A glutamate on one strand of the Rhodobacterales [ribosomal protein bS18]-alanine N-acetyltransferase sits where side chains from two helices of a 64-residue minibinder converge. This enzyme is the target. Every structure and outcome described here is a computed prediction, and none is measured.

Target sequence: MTPPDLPLAELARIHAACFTTPRPWSEAELAQLIGDSACFLVTSAQGFLLGRTVLDEAEILTIAVDPSARRQGQARALLHDFEGICRAKSVENAFLEVATDNTAARALYRAAGFEVRGRRPRYYRTPEGILKDAEIMGKVIA

Starting binder: LEEHLKPLNEEQKERALRLAKGIVDQNPGNPEAALRLFLRHMDFEFPQVTEEEYEAFFYAYLGQ

That glutamate is target E57. Each step alters the best design so far, called the incumbent, and is compared with it. All changes are in the binder.

Problem: Does F44M strengthen the binder's hold on the target?

Solution: No, predicted binding gets weaker. On helix 2, F44 lies against target E57, N93, F95, R117 and I136. Methionine keeps all but R117, and binder R40 also loses its salt bridge to target E97. A broad aromatic ring probably covers this surface better than a flexible chain.

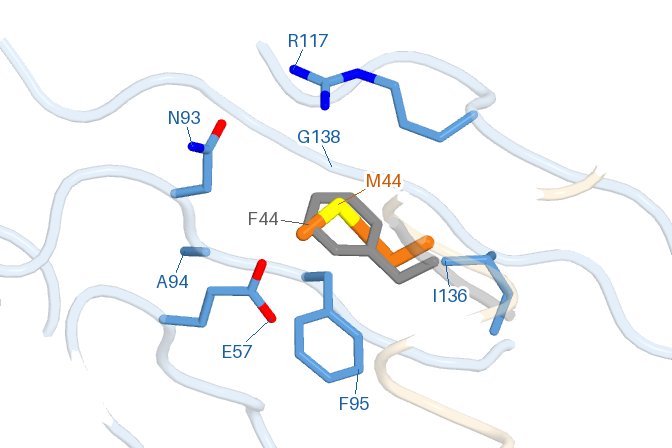
F44M near target F95, R117 and I136, with the old side chain gray, the new one orange and target residues blue. Here and below, any dashes link polar atoms that lie close in one sampled model; only those that persist from model to model count as bonds in the text.

Problem: Is the effect of L19R on affinity positive, negative, or null?

Solution: Strongly negative, as modelled. L19, on helix 1, rests against target L55, and with arginine the binder has no reliable placement. Putting a charge into a contact between leucines is the likely cost.

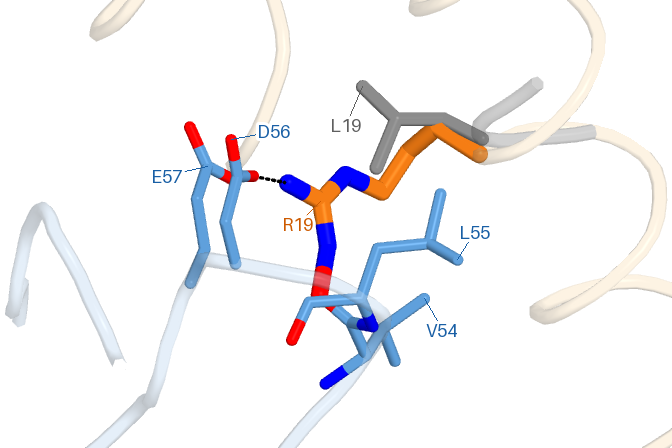
L19R beside target V54, L55, D56 and E57.

Problem: Following R15N, how does the binder compare with the incumbent?

Solution: It is predicted to bind far worse. R15, on helix 1, forms salt bridges with target D56 and E57. Short, neutral asparagine cannot supply these, though the variant's pose is too uncertain to show what it does instead.

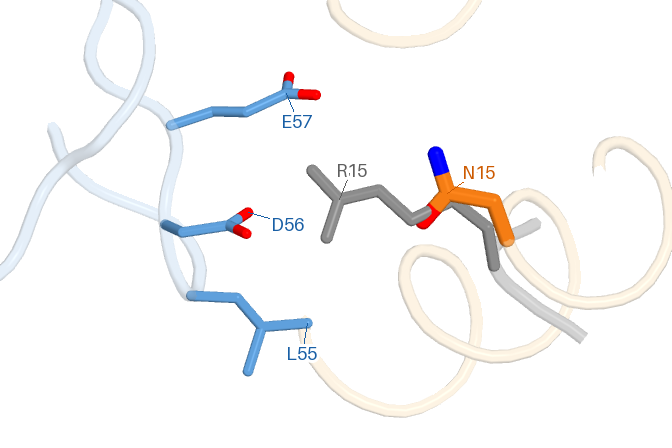
R15N near target L55, D56 and E57.

Problem: Does R36E+L37Q undermine what the incumbent does well?

Solution: No, it improves predicted binding, and both changes carry forward. On helix 2, position 36 makes no lasting target contact before or after, while glutamine at 37 leans on target R52 as leucine does. Binder R40 now lies near that same arginine. Less positive charge and a polar neighbour may suit this basic patch, but neither change can be credited alone.

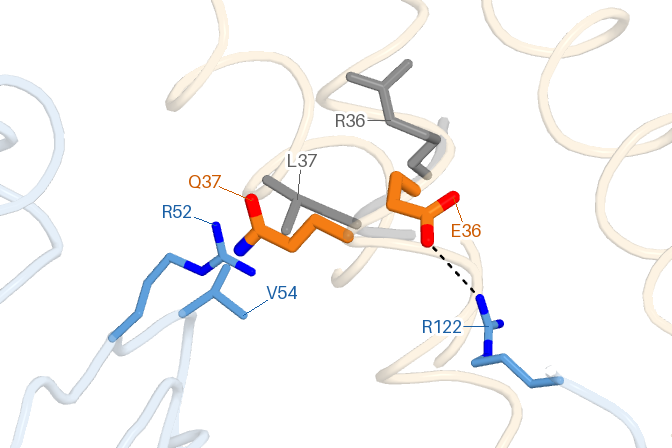
R36E+L37Q with target R52, V54 and R122.

Problem: What consequence does L19W+R40K have for binding?

Solution: Predicted binding becomes much weaker. In the incumbent, L19 meets target L55, and R40 on helix 2 lies against target F95 and forms a salt bridge with E59. The variant cannot be placed with confidence. Tryptophan's bulk, lysine's shorter reach, or both could be responsible.

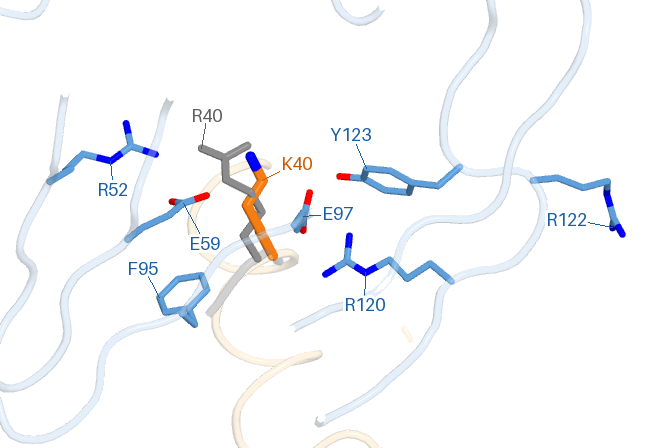
The R40K change among target R52, E59, F95 and E97.

Problem: Is R15V+R18M affinity-enhancing, affinity-reducing, or affinity-neutral?

Solution: Sharply affinity-reducing, by prediction. These helix 1 changes replace the arginine paired with target D56 and E57 and another that touches target L55. No dependable pose results. Losing the salt bridges is a plausible cause, although R18M may contribute.

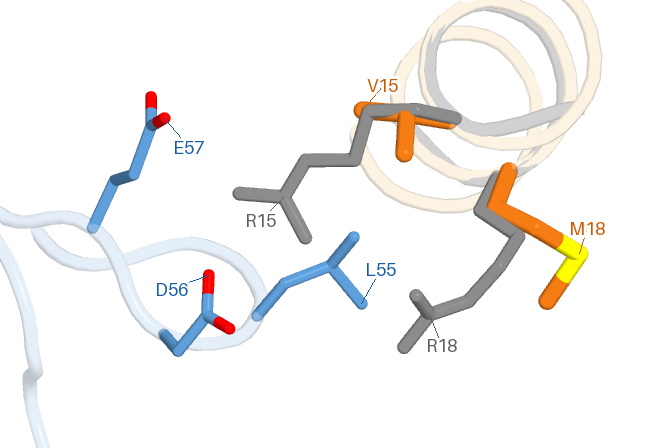
R15V+R18M laid onto the earlier design's pose, beside target L55, D56 and E57.

Problem: Does P47Y tighten the binder's grip?

Solution: No, computed binding weakens. This loop position keeps its backbone hydrogen bond to target R120. Tyrosine also rests on target R119 and hydrogen-bonds to its backbone, and binder H41 gains packing against target E57. The added contacts do not explain the loss; perhaps the loop benefits from proline's rigidity.

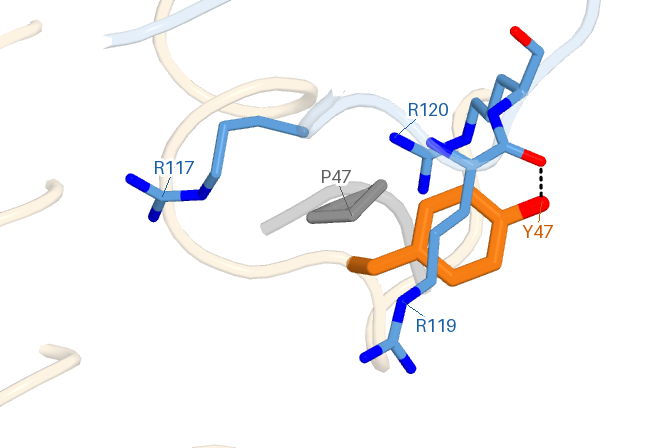
P47Y near target R117, R119 and R120.

Problem: Is L19N positive, negative, or null for affinity?

Solution: Negative, by a large predicted margin. Asparagine replaces the leucine that meets target L55, and the binder's position becomes uncertain. Since asparagine is near leucine in size, this result and L19R together suggest that nonpolar character matters here.

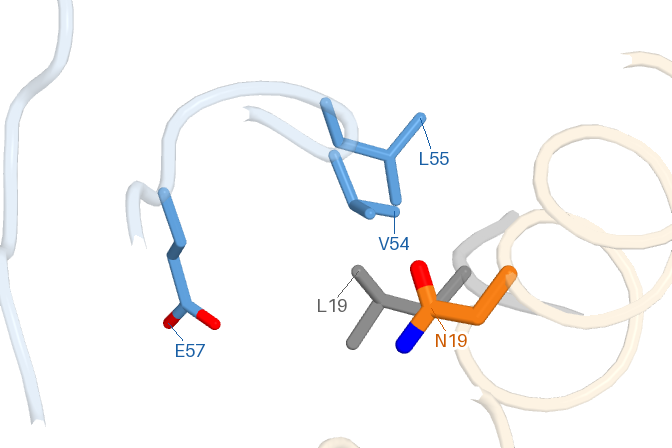
L19N beside target V54, L55 and E57.

Problem: After Q26W+E51K, how does binding compare with the incumbent's?

Solution: It is expected to be far worse. Q26, on helix 1, fits against target A38 and V54 and hydrogen-bonds to the backbone of T53. Binder E51, on helix 3, pairs with target R122. The variant has no trustworthy pose. Tryptophan may crowd the first site and lysine may be repelled at the second, but their effects cannot be separated.

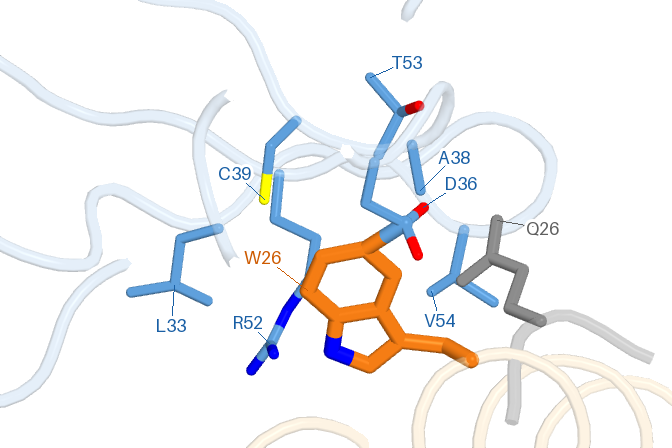
The Q26W change near target A38, T53 and V54.

Problem: Does H41R undermine the incumbent's hold?

Solution: Yes, severely, in the prediction. H41, on helix 2, nestles against target V54 and F95 and hydrogen-bonds to E57. Arginine could in principle pair with that glutamate, yet no convincing arrangement emerges. It may be too long for a space that suits a compact ring.

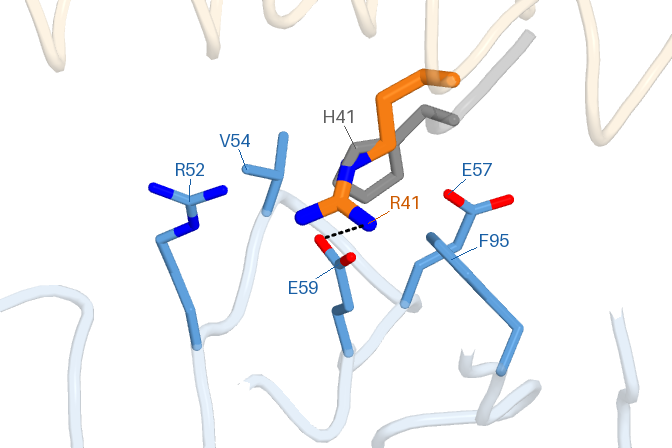
H41R among target V54, E57, E59 and F95.

Problem: What does R15T+Q37N do to binding?

Solution: Modelled binding becomes weaker. Threonine gives up the salt bridges to target D56 and E57, while asparagine stays against target R52 and adds a hydrogen bond to it. Binder L19 gains contact with target V54 and E57, and binder Q26 leaves V54. The missing bridges probably outweigh the gains, though neither change is tested alone.

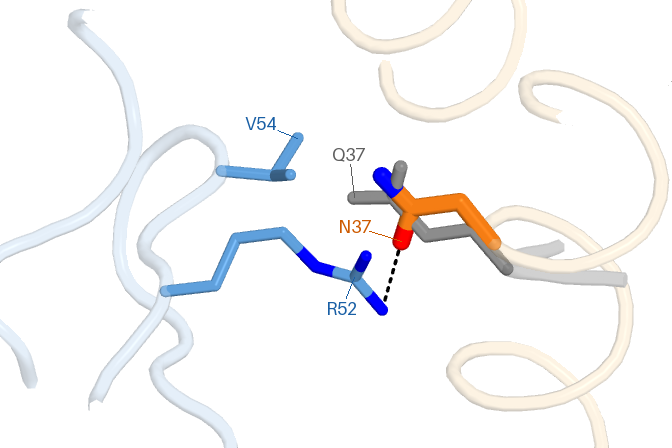
The Q37N change beside target R52 and V54.

Problem: Which is D43A: affinity-enhancing, affinity-reducing, or affinity-neutral?

Solution: Affinity-enhancing, as computed, so it joins the incumbent. Alanine on helix 2 keeps aspartate's packing against target R120 and I136 but gives up salt bridges to R120 and R122. Binder E36 now pairs with target R120, and binder R40 settles against that arginine despite their like charges. A small nonpolar group may suit target I136 better while binder E36 takes over the charge pairing.

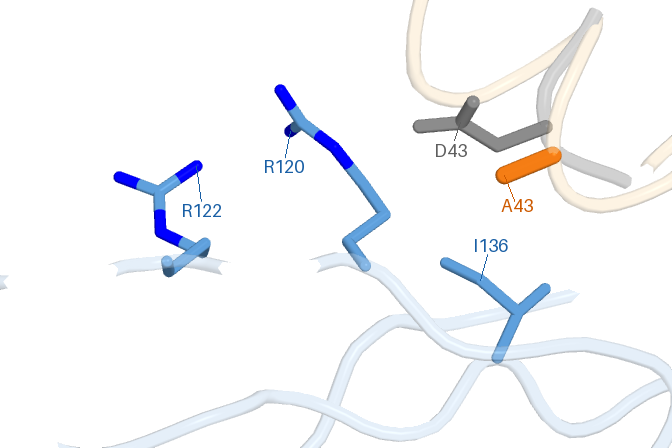
D43A with target R120, R122 and I136.

Problem: Does Y54I strengthen the hold on the target?

Solution: Yes, predicted binding strengthens, and the change is kept. Neither side chain at this helix 3 position steadily touches the target. Elsewhere, binder H41 stops packing against target E57 but retains its hydrogen bond. The contacts do not explain the gain, which might arise within the binder's own fold.

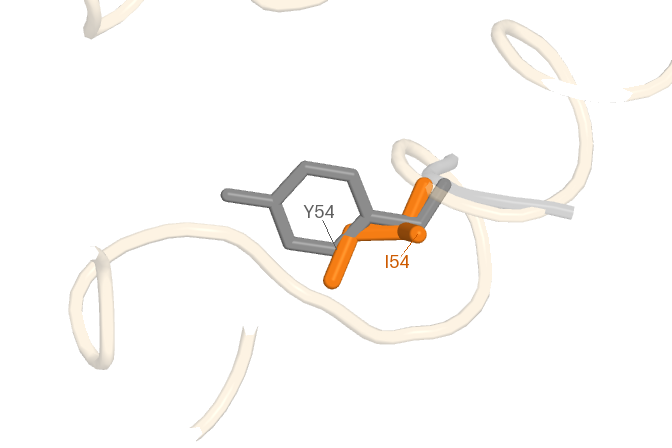
Y54I, with no target residue close enough to be drawn.

Problem: Is the effect of R18E positive, negative, or null?

Solution: Essentially null in the model, so the incumbent keeps R18. Both side chains only graze target L55 from helix 1, which may be why reversing the charge matters so little.

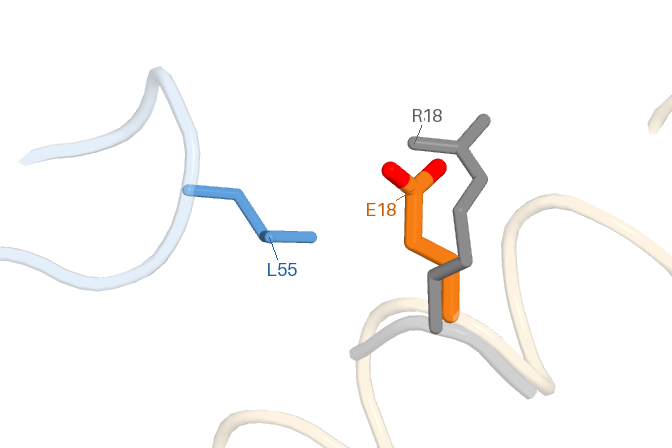
R18E beside target L55.

Problem: Following H41M, how does the binder compare with the incumbent?

Solution: It is predicted to bind worse. Methionine preserves the contacts with target V54 and F95 and touches E57, but lacks histidine's hydrogen bond to it. Packing alone seems not to replace that polar link.

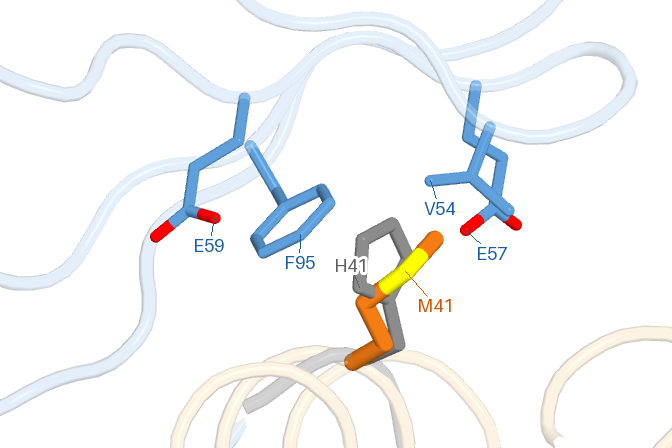
H41M among target V54, E57, E59 and F95.

Problem: Does R15K undermine what the incumbent does well?

Solution: No, it keeps pace in predicted binding, and the incumbent stays. Lysine retains the salt bridges to target D56 and E57, while binder E45 comes near the like-charged D56. Positive charge on a long side chain appears to matter more than arginine's particular shape.

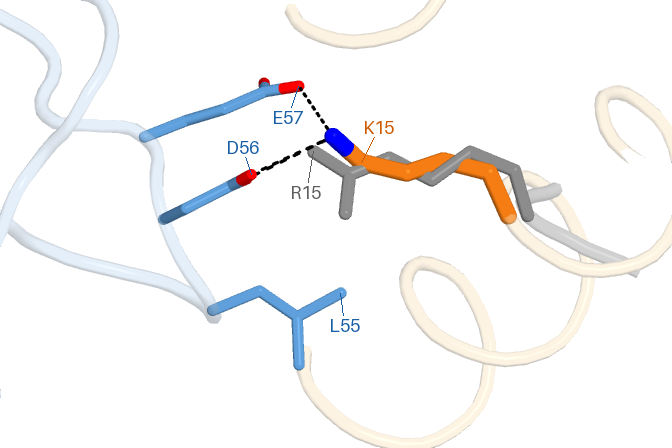
R15K near target L55, D56 and E57.

The best design carries R36E+L37Q+D43A+Y54I. It is predicted to bind far better than the start, with a confidently modelled interface.

Final binder: LEEHLKPLNEEQKERALRLAKGIVDQNPGNPEAALEQFLRHMAFEFPQVTEEEIEAFFYAYLGQ

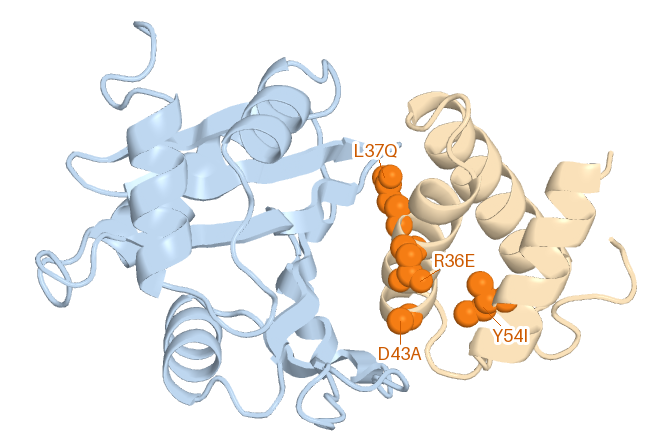
The whole final complex, with the target pale blue, the binder pale orange and side chains that differ from the start as orange spheres.

On helix 1, the predictions favor arginine or lysine at 15 for target D56 and E57, and leucine at 19 for target L55. Binder I23 and Q26 cover target V54, with the glutamine also bonding to the T53 backbone, although neither is varied alone.

On helix 2, they favor histidine at 41, which combines packing with a hydrogen bond to target E57, phenylalanine at 44 across target F95, R117 and I136, and alanine over aspartate at 43. Binder R40 pairs with target E59, while E36 and Q37, favored as a pair, face target R120 and R52. Away from the interface, isoleucine is preferred to tyrosine at binder position 54.

The predictions argue against short neutral residues at binder position 15, polar or charged ones at 19, arginine or methionine at 41, methionine at 44 and tyrosine in place of P47. They also disfavor both combinations that put tryptophan on helix 1.